A binder at this site on the flagellar basal body rod protein FlgB, from Acidimicrobiaceae, faces mostly helical surface where alanine, leucine and valine mix with serine, asparagine and glutamine. It must cover the nonpolar patches while accommodating their polar neighbors. All structures and binding effects here are model predictions, and experiments could disagree.

Target sequence: MGSTSIQALQFALDGLTAQQHAIANNLANVNTPGFQATNVSFQSSLSNALANGGTASATLSPSTNPESLDGNNVSTGNQLVRLQNNALAYQAVSDQLTTQFKILSGSMGGQF

Starting nanobody sequence: EVQLVESGGGLVQAGGSLRLSCVASGIIILLVKMAWYRQPPGNERDWVATILFFQTDYADSVKGRFTVSRDNAKNTLYLQMNSLEPEDTATYYCWDDDNKIWGQGTLVTVSS

Folding the sequences together gives this model.
Amino acid sequence: MGSTSIQALQFALDGLTAQQHAIANNLANVNTPGFQATNVSFQSSLSNALANGGTASATLSPSTNPESLDGNNVSTGNQLVRLQNNALAYQAVSDQLTTQFKILSGSMGGQF
Amino acid sequence: EVQLVESGGGLVQAGGSLRLSCVASGIIILLVKMAWYRQPPGNERDWVATILFFQTDYADSVKGRFTVSRDNAKNTLYLQMNSLEPEDTATYYCWDDDNKIWGQGTLVTVSS
């Protein structure tokens, strides 16, 4: 559970960071004619890597949201919900990673 | 590797409440898309609820009555079932959607 769990949690933080950047970029272009939103996913790649011992990776994909009349497909409501969920997930993963580091640091320190 | 063990099923009167548990091993439940399914007697398995990080979704038939949650420290998924109806009678299964693993199921019987 130790270093594999830490590696999985670290990858999840990296994926959540990339996801947050994509959401911020989509929101920054909510009024840009012709703009196509991009989503980041990483979770299924991470689950497969943990199960099978491979390497996890994040995947960029275009949004399938309906376009407005100007060709822009950013859904502000959708992206704001994603941003909130991303922030909460980041906090949860960060908390669990901190706990794993505290356990590891105690073991490496040889405390009695 | 991945194992899911459900518990908490039983006999309950209509209008009652029950909390199901699914203890996971071989995965970090925070990082996995988890779901609850149910199989009514003589029928196929029906989707009930899904959770990934803090995003939850529910089947229309259970919205407002059922709540999915998890305890990261115990690596456990929960299904809180309130206002139970006889139509909720089924074997309930925990599902790891990323690794495609079922639990053994726990029987819930709601008497009228």

Numbering runs sequentially along each chain. The binder initially engages through I28, L30 and L31 in CDR1, L52, F53 and F54 in CDR2, and D98 in CDR3. Each variant is built on and compared with the incumbent, the best design so far.

## V32I

The V32I variant's affinity probably stays level with the starting design's. In CDR1, valine grazes target Q43 and S47, whereas isoleucine only grazes S47. The extra carbon finds no packing, and binder L31 loses its backbone hydrogen bond to target Q43. The incumbent stays.

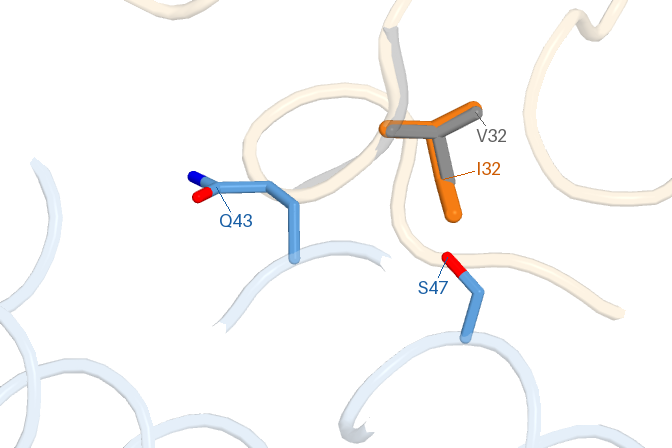
V32I near target Q43 and S47, with the old side chain gray, the new one orange and target residues blue. Each close-up shows one of several predicted models, with close polar atoms joined by dashes; only those that persist from model to model count as bonds in the text.

## F53Y

The binder is changed by F53Y, with no net effect predicted on binding. This CDR2 ring trades packing on target F42 for V93, keeps A89 and gains a hydrogen bond to Q43. Binder V2 and Q55 pick up contacts, but F54 loses target A89 and D98 loses its bond to target Q43. Gains and losses seem to cancel, and phenylalanine stays.

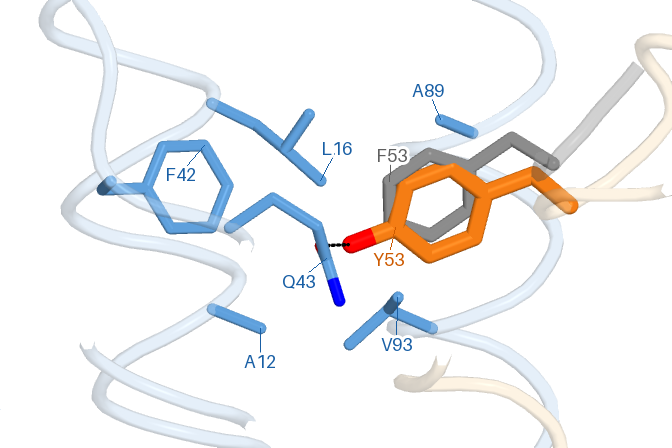
F53Y with target F42, Q43, A89 and V93.

## I28Y, F54L and D98S

Predicted engagement by the I28Y, F54L, D98S variant wanes sharply. The original residues pack on target S5, pack on L88, A89 and A92, and hydrogen-bond to Q43 and S47, respectively. No reliable pose emerges to separate the effects, and none of the mutations is kept.

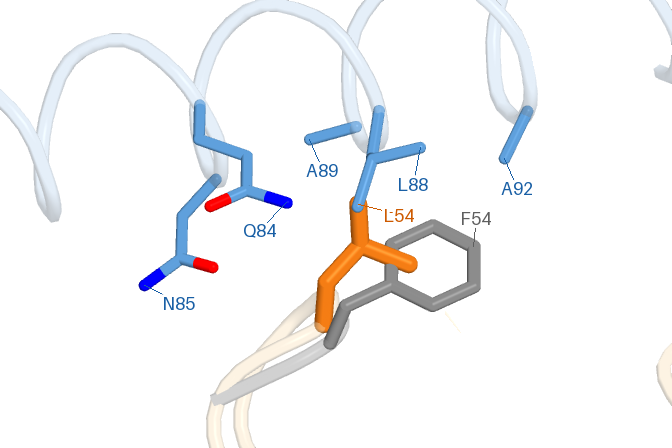
F54L, laid onto the earlier pose, near target L88, A89 and A92.

## L52Y, F53L and D98S

The L52Y, F53L, D98S variant's affinity is estimated to be far lower than the incumbent's. Packing by binder L52 on target Q43, and by F53 on target F42 and A89, gives way to an uncertain pose. D98S recurs but is never tested alone, so it cannot be singled out. The set is discarded.

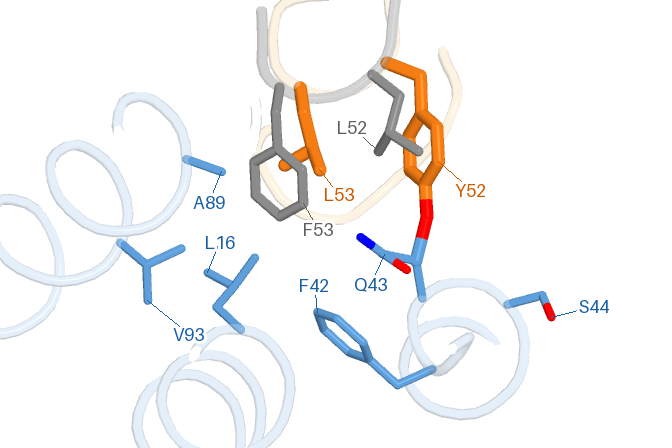
F53L and L52Y with target F42, Q43 and A89.

## K33F

With K33F in place, the binder appears to underperform the incumbent badly. The CDR1 lysine only brushes target Q43, yet the variant has no dependable pose. Contacts do not explain this, though a rigid ring may fit poorly where a flexible, charged chain sat. Lysine stays.

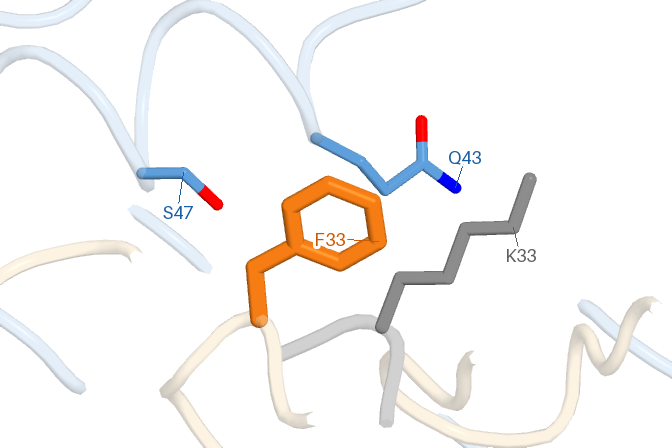
K33F beside target Q43 and S47.

## D98A

The D98A variant's affinity probably rises above the incumbent's. Aspartate hydrogen-bonds to target Q43 and S47, while alanine merely skims S47 and A51. CDR1 also shifts: binder I28 moves from target S5 to Q96 and Q100, L30 leaves target Q96, and L31 gains target L50 while losing its backbone bond to Q43.

Stripping water from a carboxylate is costly, and its bonds may not have repaid that cost. D98A is carried forward.

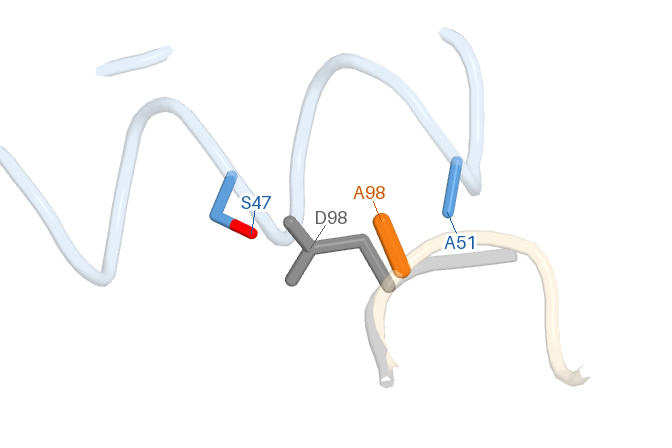
D98A near target S47 and A51, with the old binder laid onto the new pose.

## A98N

The binder is changed by A98N, and a large impairment is predicted. Asparagine replaces alanine's light touch with packing on target S47 and A51 and hydrogen bonds to S47, including its backbone. Binder F53, however, loses a contact with target V93.

Since this neutral amide also trails alanine, size or polarity may matter more here than charge. More hydrogen bonds need not mean a better design, and alanine stays.

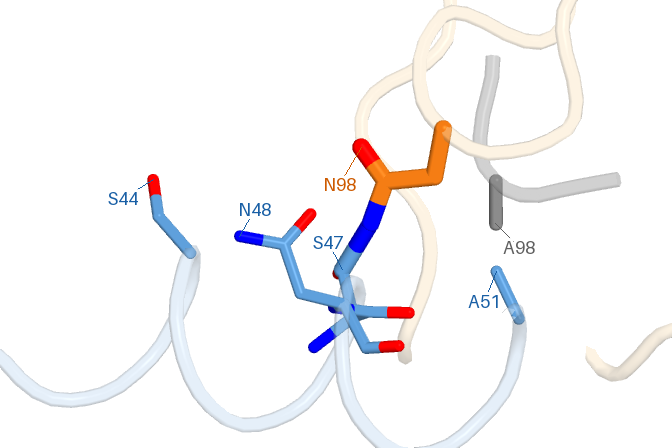
A98N with target S47 and A51.

## L31Q

Predicted engagement by the L31Q variant falls steeply. Leucine packs on target A8, L9 and L50, whereas glutamine yields no trustworthy pose. An amide would probably give up water without finding partners in this nonpolar patch. Leucine is retained.

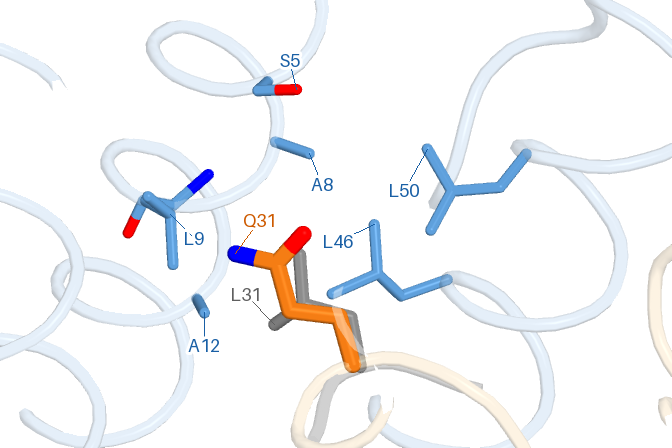
L31Q, laid onto the earlier pose, among target A8, L9 and L50.

## I27T, L30Y and L52I

The I27T, L30Y, L52I variant's affinity is estimated to be far below the incumbent's. Binder I27 has no stable contact, but L30 packs on target A92 and V93, and L52 on target Q43 and S44. Reshaping either leucine could disturb the fit, although the unresolved pose cannot assign blame. All are dropped.

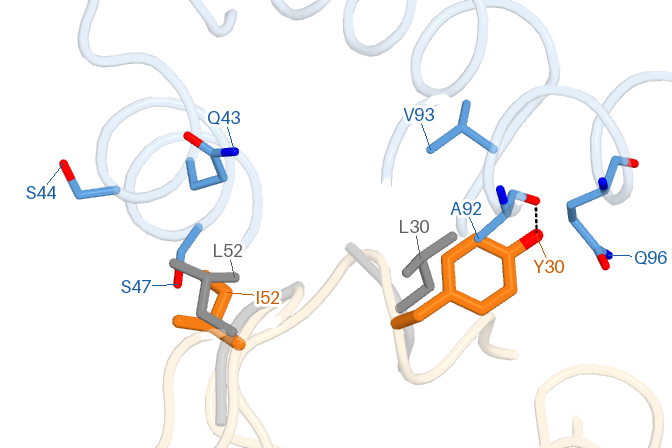
L30Y and L52I with target Q43, S44, A92 and V93.

## V32I with A98 present

With V32I in place, the binder appears to outbind the incumbent. Valine only grazes target S47 and L50, while isoleucine packs on L50. This mutation was neutral earlier, so the shift accompanying D98A has plausibly brought a nonpolar partner within reach. V32I is carried forward.

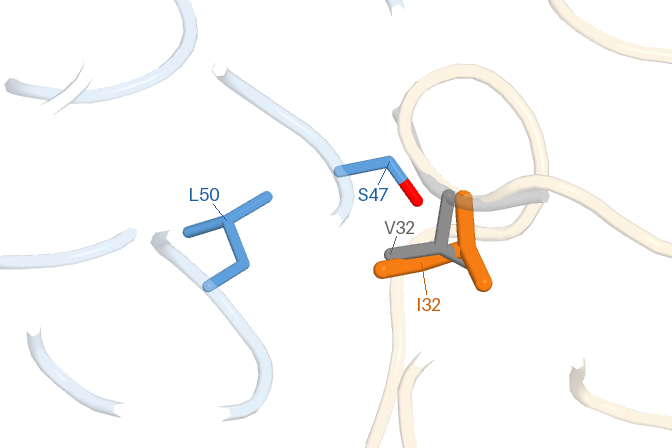
V32I beside target S47 and L50.

## L30R

The L30R variant's affinity probably sinks far below the incumbent's. Leucine covers target A92 and V93, and with arginine the binder has no convincing placement. Those side chains offer nothing to offset a buried charge, a likely reason for the loss. Leucine stays.

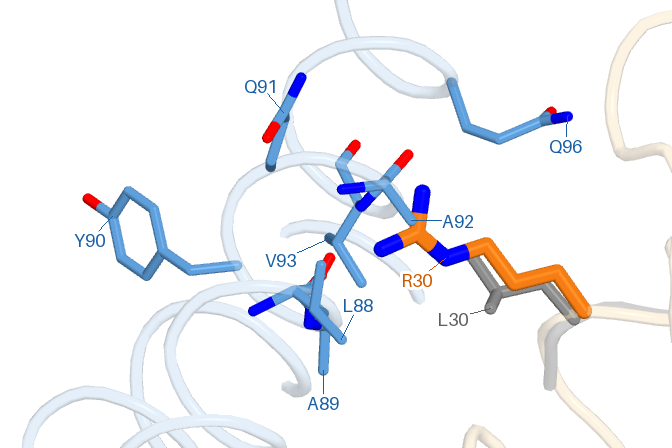
L30R, laid onto the earlier pose, near target A92, V93 and Q96.

## G26L, I32V and N99R

The binder is changed by G26L, I32V and N99R, and enhanced binding is predicted. In CDR3, arginine keeps asparagine's packing on target A51 and adds a hydrogen bond to the backbone of L50. Its long side chain is suited to reaching an exposed carbonyl.

In CDR1, L26 brushes target M1 where glycine had no stable contact, V32 gives up packing on target L50, and L31 regains target A8. This comparison cannot divide the credit, and all three mutations are carried forward.

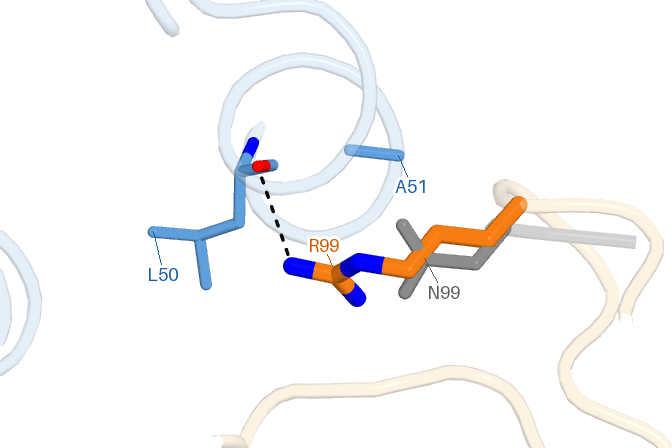
N99R with target L50 and A51.

## L26A, F54Y and R99N

Predicted engagement by the L26A, F54Y, R99N variant weakens greatly. Position 26 leaves target M1, position 99 loses its bond to target L50, and tyrosine adds target N85 to the ring's contacts. Binder N72 gains a backbone bond to target Q96, but L31, L52 and F53 lose packing on target A8, S44 and V93, respectively. The losses seem to dominate, and the incumbent stays.

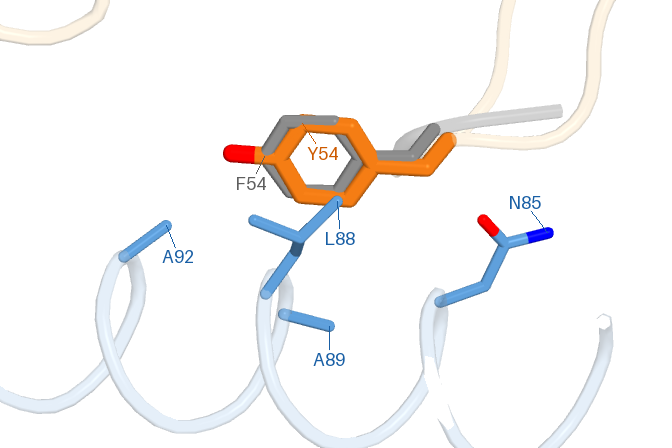
F54Y with target N85, L88, A89 and A92.

## R99N

The R99N variant's affinity is estimated to be much lower than the incumbent's. Asparagine still packs on target A51 but lacks the bond to the L50 backbone. Binder F54 gains target N85, while L52 loses target S44. This single mutation isolates arginine's value, which probably lies in its reach, and arginine stays.

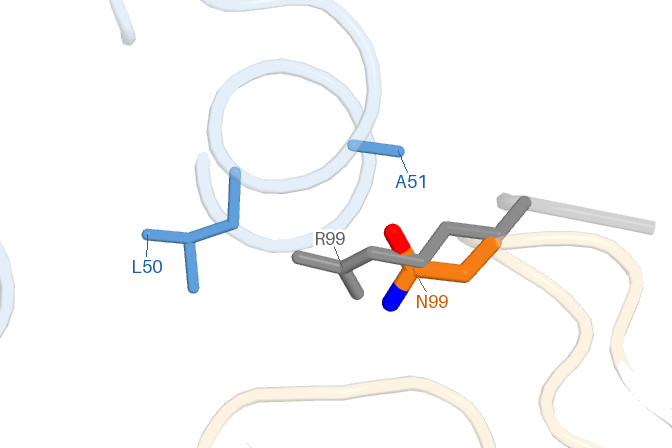
R99N near target L50 and A51.

## F54Y

With F54Y in place, the binder appears to underperform the incumbent. Tyrosine keeps target L88, A89 and A92 and adds N85, yet binder L31 loses target A8 and F53 loses target V93. Accommodating the hydroxyl may loosen packing elsewhere. Phenylalanine is retained.

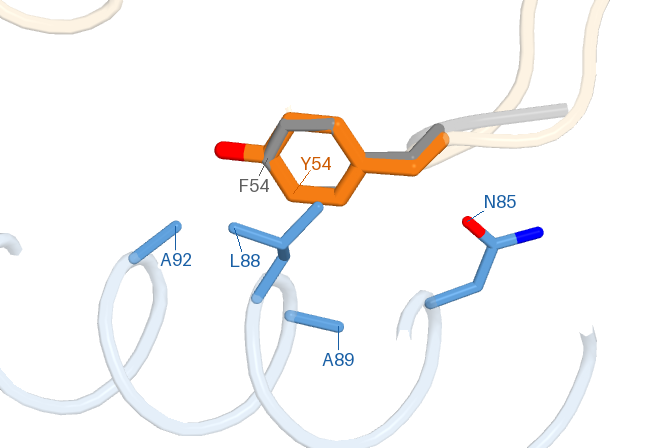
F54Y against target N85, L88, A89 and A92.

## L26W, L31H and R99Y

The L26W, L31H, R99Y variant's affinity probably drops far below the incumbent's. The mutations replace a light touch on target M1, packing on A8, L9 and L50, and the arginine bonded to L50. No credible pose results. The loss fits earlier results at binder positions 31 and 99 without isolating either, and nothing is kept.

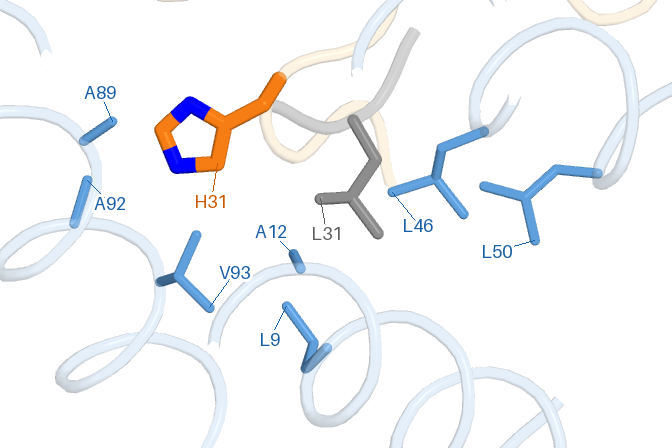
L31H, laid onto the earlier pose, near target L9, L46 and L50.

## V32I, F54Y and R99N

The binder is changed by V32I, F54Y and R99N, and severe impairment is predicted. The incumbent's brush with target S47, packing on L88, A89 and A92, and bond to L50 give way to an undetermined pose. F54Y and R99N are each unfavorable alone, and isoleucine does not rescue the pair. The incumbent stays.

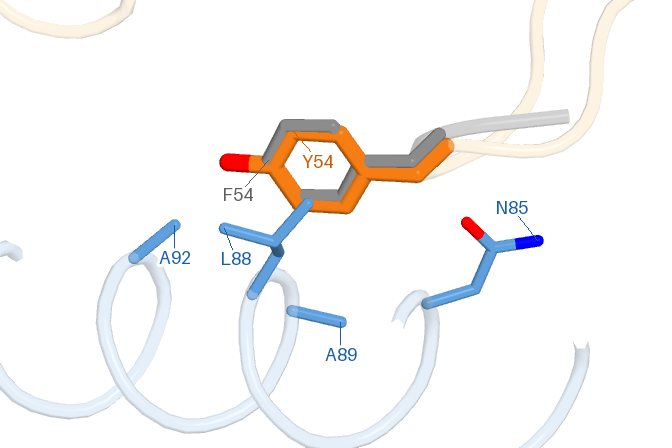
F54Y near target L88, A89 and A92.

## What this target wants

The best design carries G26L, D98A and N99R. It has a confidently modelled interface and is predicted to bind far better than the start.

Final sequence: EVQLVESGGGLVQAGGSLRLSCVASLIIILLVKMAWYRQPPGNERDWVATILFFQTDYADSVKGRFTVSRDNAKNTLYLQMNSLEPEDTATYYCWDDARKIWGQGTLVTVSS

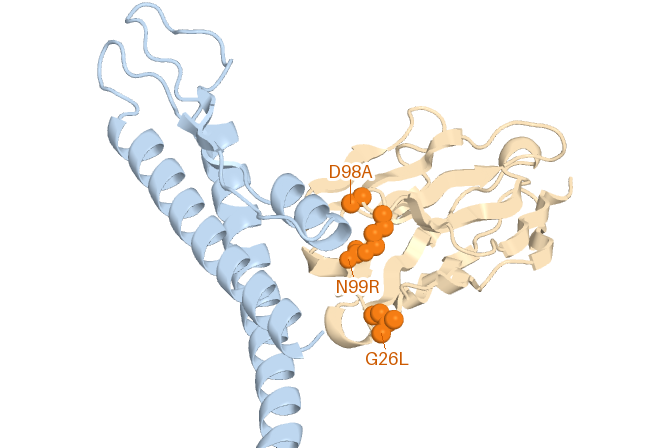
The final complex, with the target pale blue, the binder pale orange and side chains that differ from the start as orange spheres.

The predictions favor a nonpolar core: binder L31 on target A8, L9 and L50, L30 on target A92 and V93, and F54 on target L88, A89 and A92. Binder F53 covers target Q43, A89 and V93, and tyrosine was tolerated there in the starting design. Binder I28 packs on target Q96 and Q100, and L52 on target Q43 and S44, though neither was varied alone.

They also favor small, nonpolar alanine at binder position 98, arginine at 99 reaching the target L50 backbone, and lysine at 33, which ends with a backbone hydrogen bond to target S47. Isoleucine's benefit at 32 depends on context, and the contribution of L26 remains unresolved.

They disfavor polar or charged replacements at binder positions 30 and 31, phenylalanine at 33, tyrosine at 54, aspartate or asparagine at 98, and shortening arginine to asparagine at 99.